Target, pyruvate-flavodoxin oxidoreductase from Nostocaceae (possibly a single domain of it): MSTAMHNQKAAVDSGQWLLYRFNPDRIKQGENPLQLDSRTPKLPLEQYMYLENRFKMLTKSNQEAAQQLLKEAQADVKTRWQMYQYLAARNYEIEQ

Starting design, a 64-residue minibinder: SYRRRMLREFARFMAGLGYSLEWFEENDLIFVRIPLKSGRILETVMYLDENGDLVVIFEREVPQ

Predicted starting complex, target first:
């Protein structure tokens, strides 16, 4: 398996790369227009980020900046995951 | 067109959440850029599948 395919799987498994689909016509059927295709993230984001050459180089040139970037990235991924979970879980009902 | 309607509806959906987006289409792919509140950009690639869904096949945060 190529390195590129491994890195893509890690991006999905860590939540850095969320997979979803959108179709607004589902609202007419009382369904949520956004459906998550990603599962709950299992891979620690730090492990994914060390696969990225840019992050790896940053850890060598400026460790404090790398730690801060990781912390911000973890917060961002968590916020997006929570947002998409909330959106995908919203109820849509056909009102009378 | 159907694809363009779906993209306008997606833009409206995101705008309701407080996110603007730009897109351009190239062949069967749609390239979307979404400025995030953090100042970073969410780059997303979508396509329209056989069921009429806009499906994300790639997504990445980049610095602005």
């Amino acid at each position: 398996m190529s390195t590129a395919m491994h890195n893509q799987k890690a991006a999905v498994d860590s939540g850095q790369w969320l997979l979803y689909r959108f179709n607004p016509d589902r609202i007419k059927q009382g369904e949520n227009p956004l459906q998550l295709d990603s599962r709950t993230p299992k891979l620690p984001l730090e492990q994914y980020m060390y696969l990225e050459n840019r992050f790896k180089m940053l850890t060598k040139s400026n460790q404090e900046a790398a730690q801060q970037l990781l912390k911000e990235a973890q917060a961002d991924v968590k916020t997006r995951w929570q947002m998409y979970q909330y959106l995908a879980a919203r109820n849509y009902e056909i009102e009378q | 067109s159907y694809r363009r309607r779906m993209l306008r509806e997606f833009a409206r959906f995101m705008a309701g959440l407080g996110y603007s987006l730009e897109w351009f289409e190239e062949n069967d792919l749609i390239f979307v850029r979404i400025p995030l509140k953090s100042g970073r950009i969410l780059e997303t690639v979508m396509y329209l599948d056989e069921n009429g869904d806009l499906v994300v096949i790639f997504e990445r945060e980049v610095p602005q």

The site centres on a target strand, Y20 to F22, with a loop bearing W17 on one side and N23 to R26 on the other. Nearby, a helical surface presents charged D76 and R80 and the hydrophobic side chains of M83, Y84 and L87. The binder's fourth strand pairs with the target strand, while its first helix lies across target Y20, F22, P24 and L87.

Every verdict on binding here comes from scoring a predicted interface, so structures and outcomes alike are computed rather than measured. Each variant is made from the best design so far, called the baseline.

## Variant 1: L21M and T44S

Binder L21, in a loop, has no lasting contact with the target, and T44, on the third strand, only grazes target Y20. Together the substitutions leave predicted binding about the same. M21 finds no partner and S44 still grazes Y20, so the interface hardly changes. Neither is kept.

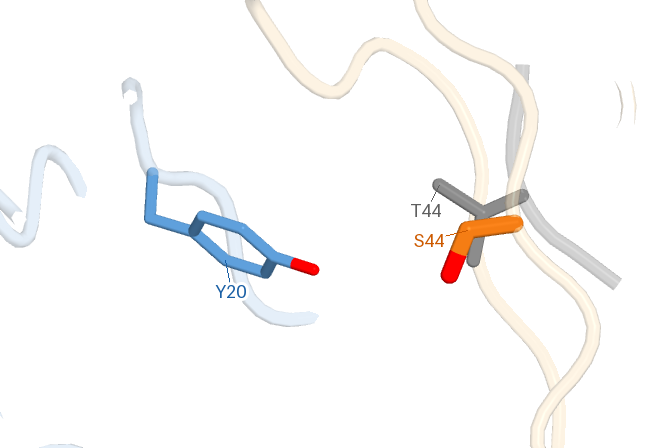
T44S beside target Y20, with the old side chain in gray, the new one in orange and target residues in blue. Here and below, any dashes link polar atoms that lie close in one sampled model; only those that persist from model to model count as bonds in the text.

## Variant 2: S38G

S38 sits in a binder loop, with no settled hold on the target in this baseline. The variant is comparable by the score and is set aside. Glycine makes no lasting contact either, and there was probably little to lose.

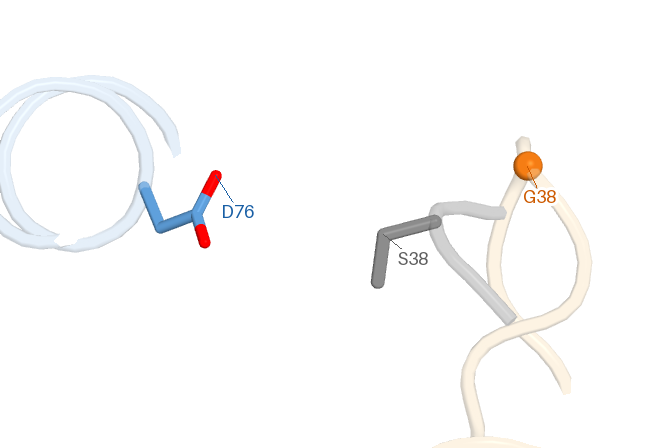
S38G, shown with target D76.

## Variant 3: F10H

F10, on the binder's first helix, rests against target Y20 and F22. With histidine here, the design is predicted to bind more tightly and becomes the baseline. H10 touches both rings and adds a hydrogen bond to Y20, suggesting that a polar ring suits a tyrosine neighbour better than a purely hydrophobic one.

Changes elsewhere may contribute. Binder L17 reaches target M83 and Y84, and binder E59 gains a backbone hydrogen bond to target W17, while the salt bridges to target R21 disappear.

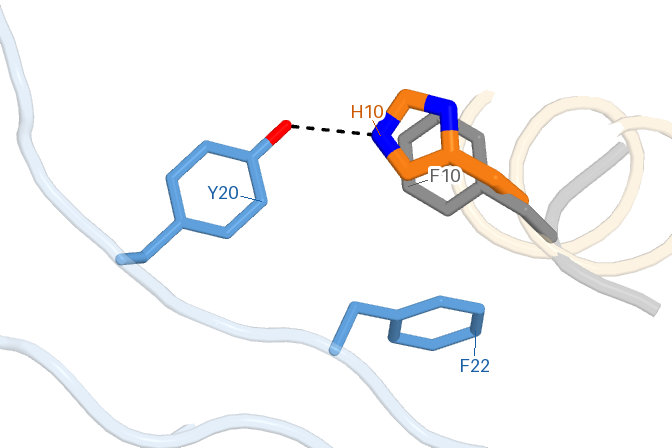
F10H, shown with target Y20 and F22.

## Variant 4: R40K

On the binder's third strand, R40 lies against target A73 and forms a salt bridge with D76. Lysine makes no appreciable difference to the score, so arginine stays. K40 keeps the positive charge but holds neither contact, which suggests that these interactions add little in this baseline.

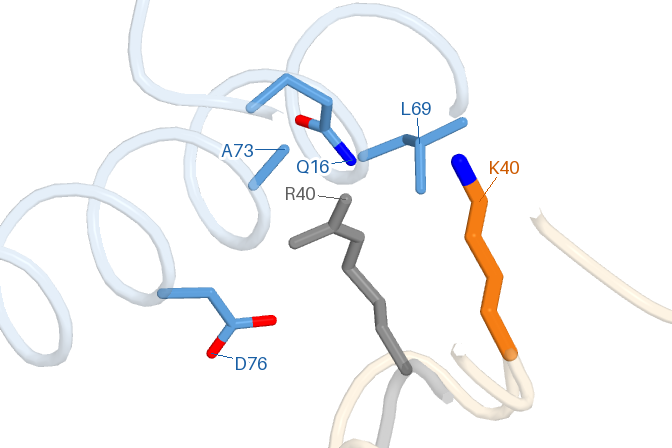
R40K among target Q16, L69, A73 and D76.

## Variant 5: L54A

L54, on the binder's fourth strand, meets target F22 through both a backbone hydrogen bond and side-chain packing. The alanine variant is a far poorer predicted binder and is dropped. The backbone bond survives, but the packing goes, as does the backbone bond from binder E59 to target W17. A methyl group is probably too small to fill the space beside F22, and strand pairing alone does not seem to compensate.

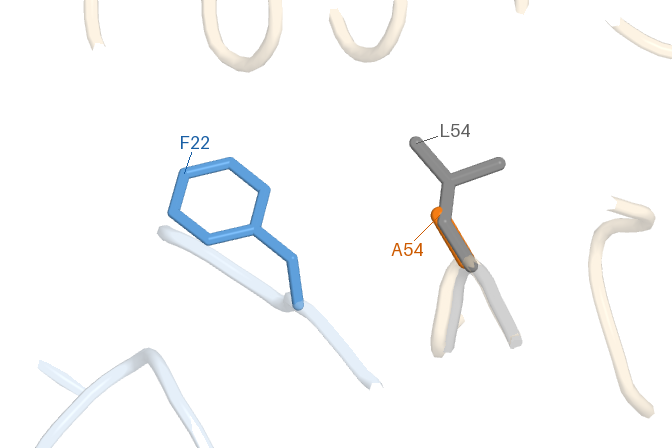
L54A beside target F22.

## Variant 6: G52Q

Binder G52, on the same strand, hydrogen-bonds through its backbone to target N23. Predicted binding is essentially unchanged, and the baseline stands. Q52 makes the same bond, which needs no particular side chain. Binder L54 loses its packing against target F22 here without evident cost, so that contact alone may not explain the result of L54A.

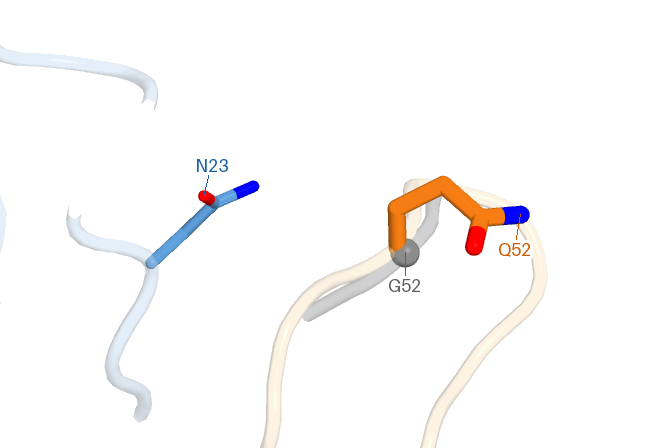
G52Q beside target N23.

## Variant 7: Y2Q

Y2, at the start of the binder's first helix, brushes target N23 and D25. The score puts this variant about level with the baseline, and it is not retained. Q2 just reaches D25, as might be expected of a peripheral position. A salt bridge appears between binder E61 and target R54, with no apparent benefit.

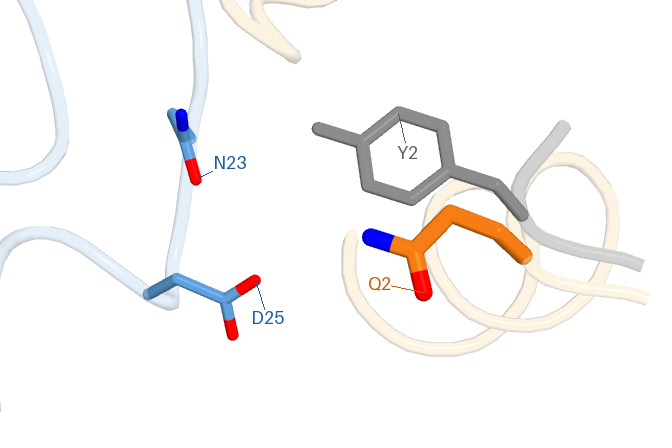
Y2Q near target N23 and D25.

## Variant 8: L17M and F58Y

Binder L17, on the first helix, nestles against target M83, Y84 and L87, while F58, on the fourth strand, leans on target W17. The pair is superior by the score, and both substitutions carry forward.

M17 and Y58 keep the same partners, and binder Y19 slips away from target M83. Flexible methionine may fit the helical patch better, or tyrosine may suit the surroundings of W17. The contacts do not explain the gain, and neither substitution can be credited alone.

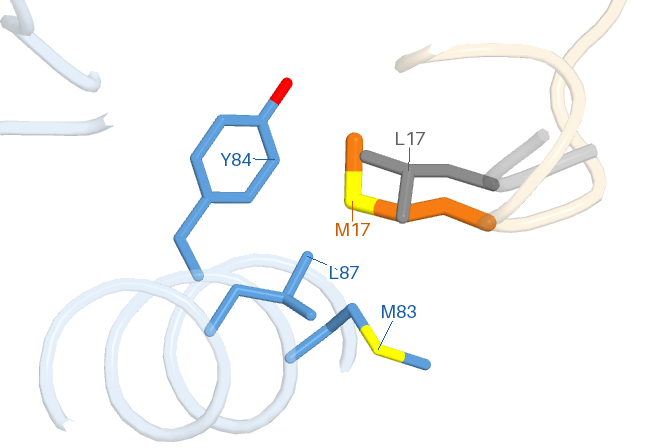
L17M, shown with target M83, Y84 and L87.

## Variant 9: L36F

From the binder's second strand, L36 presses against target D76 and R80. Phenylalanine gives a better predicted binder, which becomes the baseline. F36 meets the same residues, and its flat ring plausibly offers a broader surface for the long arginine side chain. Elsewhere, binder M46 settles against target Y20, and binder L42 loses touch with R80.

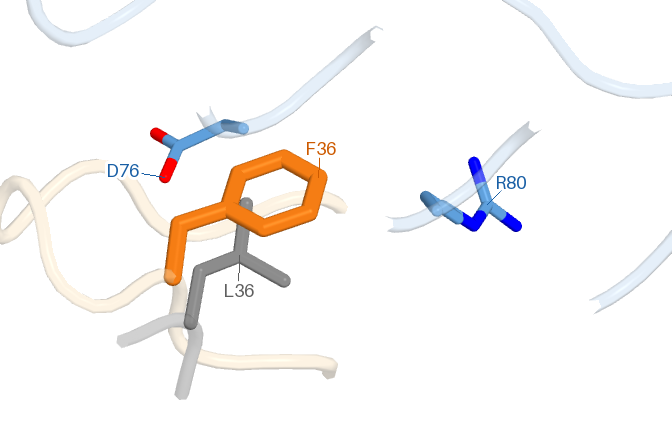
L36F beside target D76 and R80.

## Variant 10: T44Q

In this baseline, binder T44 makes only glancing contact with target R80. The glutamine variant is predicted to bind more weakly and is discarded. Q44 lies against target Y20 and hydrogen-bonds to it, but binder M46 leaves Y20 and binder L54 stops packing against target F22. The longer side chain may disturb its neighbours in this setting, so a new hydrogen bond need not be a net gain.

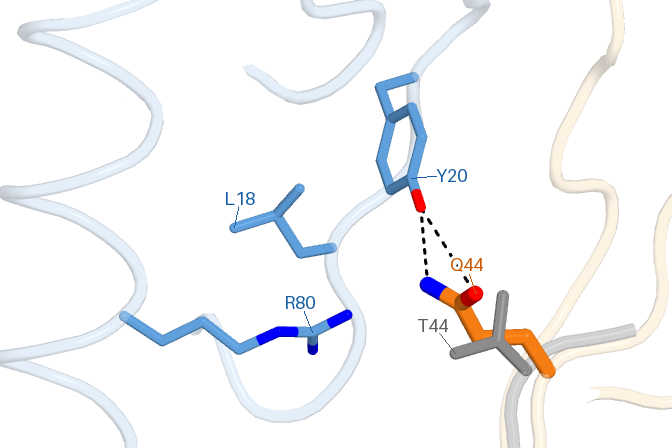
T44Q among target L18, Y20 and R80.

## Variant 11: E59R

E59, on the binder's fourth strand, rests on target W17 and makes a backbone hydrogen bond to it. It also bonds to the backbone of target L18 and forms a salt bridge with R80. Reversing the charge yields a design that is inferior by the score, so glutamate stays.

R59 loses all of these contacts and merely skims target Q8. Binder Y58 also moves from W17 to target V12 and L19. Arginine probably cannot replace an acid that both accepts a backbone hydrogen bond and complements R80.

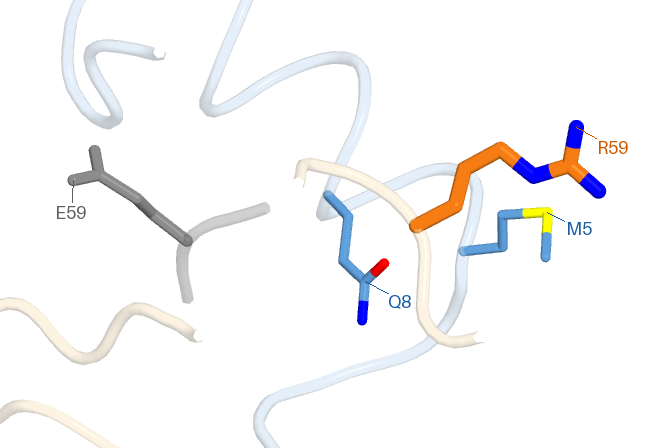
E59R with target M5 and Q8, the old binder superimposed on the new pose.

## Variant 12: K37A and T44Q

Binder K37, in a loop, lightly touches target D76, as binder T44 does target R80. This combination is a poorer predicted binder, and neither substitution is kept. A37 has no lasting contact, while Q44 again bonds to target Y20 and binder M46 again leaves that ring. Since T44Q alone is also inferior, it is the likelier cause.

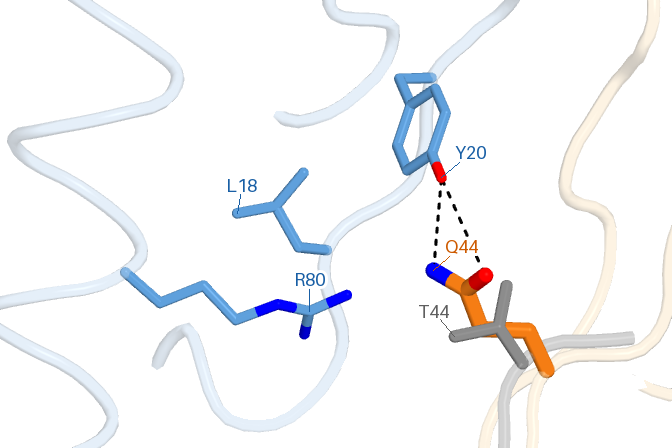
T44Q in the variant with K37A, shown with target L18, Y20 and R80.

## Variant 13: M17V and T44Q

Binder M17 covers target M83, Y84 and L87, and binder T44 sits at the fringe of target R80. The variant is predicted to bind about as tightly as the baseline, which stays in place.

V17 keeps only L87, while Q44 rests on target Y20 and hydrogen-bonds to both Y20 and Y84. Binder M46 holds on to Y20 this time, although binder H10 no longer packs there. The smaller valine may allow a rearrangement that accommodates glutamine, an example of one substitution's effect depending on another.

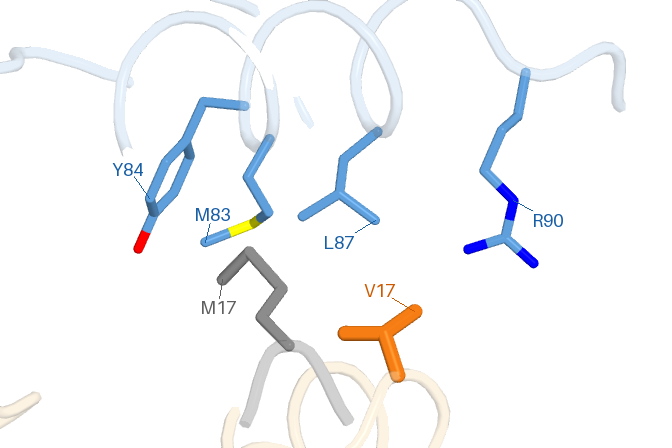
M17V in the variant with T44Q, shown with target M83, Y84, L87 and R90.

## Variant 14: M17V

Here valine alone replaces binder M17, the residue spanning target M83, Y84 and L87. By the score, little changes, and methionine is retained. V17 touches M83 and L87, while binder M14 takes up Y84 and binder Y19 returns to M83. Neighbours appear able to make up for a smaller hydrophobic residue on this patch.

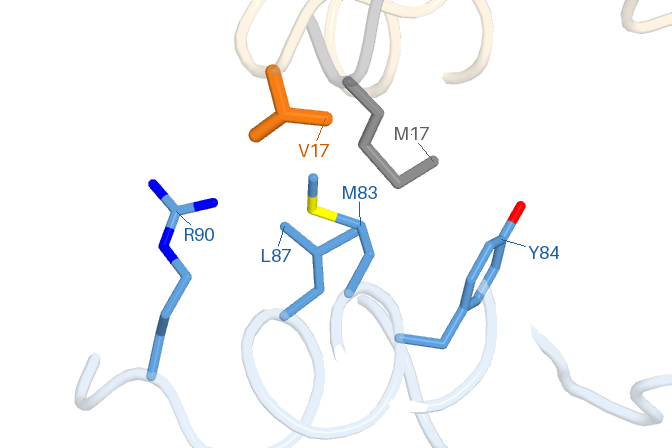
M17V alone, shown with target M83, Y84, L87 and R90.

## Variant 15: L21P

The binder's loop residue L21 still has no regular target partner. Proline makes neither a better nor a poorer predicted binder and is not adopted. P21 also stays clear of the target, which probably explains the tolerance. Binder F13 gains target Y84, while binder H10 and M46 stop packing against target Y20. Losing the M46 contact is therefore unlikely to be the whole explanation for T44Q.

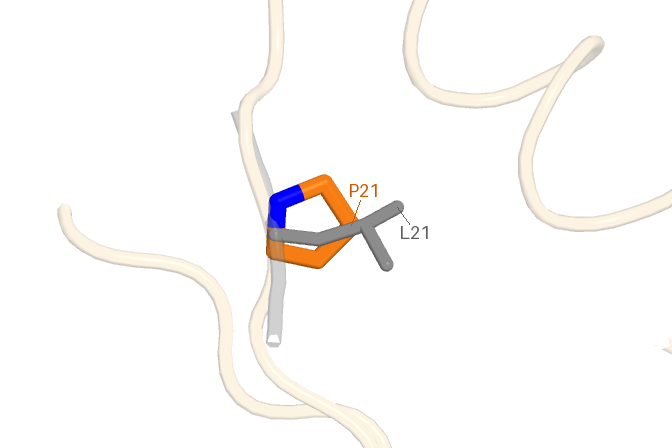
L21P, with no target residue near enough to be drawn.

## Variant 16: E9R and N51R

Binder E9, on the first helix, lies against target P24, and N51, in a loop, just reaches target N23 and R26. With both arginines, the design is predicted to bind more weakly, and the baseline holds.

R9 keeps P24 and adds a salt bridge to target D25, but R51 lands near positively charged target R21 and R26. Repulsion there may outweigh the new bridge, though neither substitution is tested alone.

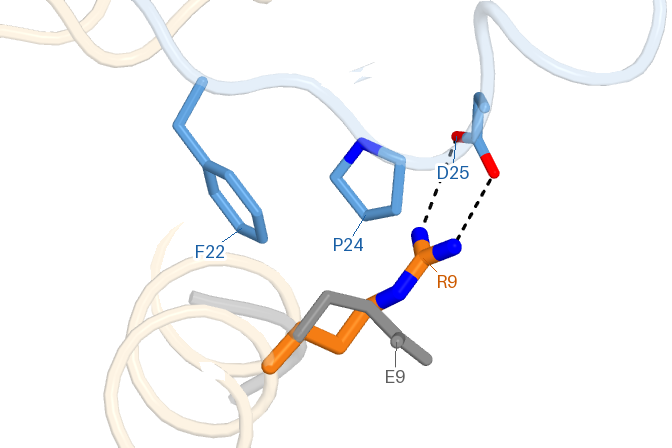
E9R, shown with target F22, P24 and D25.

## What the target wants

The best design overall is variant 9, which carries F10H, L17M, L36F and F58Y and is predicted to bind far more tightly than the starting design.

Its sequence: SYRRRMLREHARFMAGMGYSLEWFEENDLIFVRIPFKSGRILETVMYLDENGDLVVIYEREVPQ

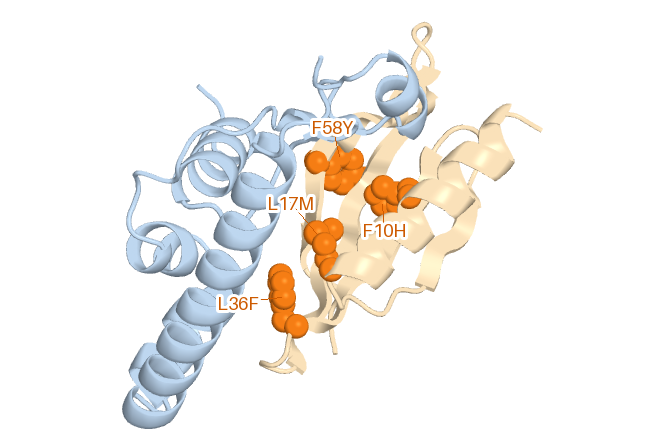
The final complex, with the target in pale blue, the binder in pale orange and the side chains that differ from the start as orange spheres.

The predictions favor a binder strand whose backbone pairs with target Y20 and F22, through binder V56 and L54 respectively. Along that strand, they favor a substantial hydrophobic side chain at 54, an aromatic ring at 58 against target W17, and an acid at 59 that reaches the target's L18 backbone and R80.

On the binder's helix, they favor histidine at 10, hydrogen-bonded to target Y20, with F13 and a hydrophobic residue at 17 covering the patch around target L87. Methionine and valine serve about equally at 17. At binder position 36, phenylalanine is preferred to leucine against target D76 and R80. Binder positions 2, 21, 38, 40 and 52 tolerate the substitutions tried.

The predictions argue against trimming binder position 54 to alanine, reversing the charge at 59, and placing glutamine at 44 while methionine occupies 17. They also disfavor the arginine pair at 9 and 51, probably because it brings positive charge up to target R21 and R26.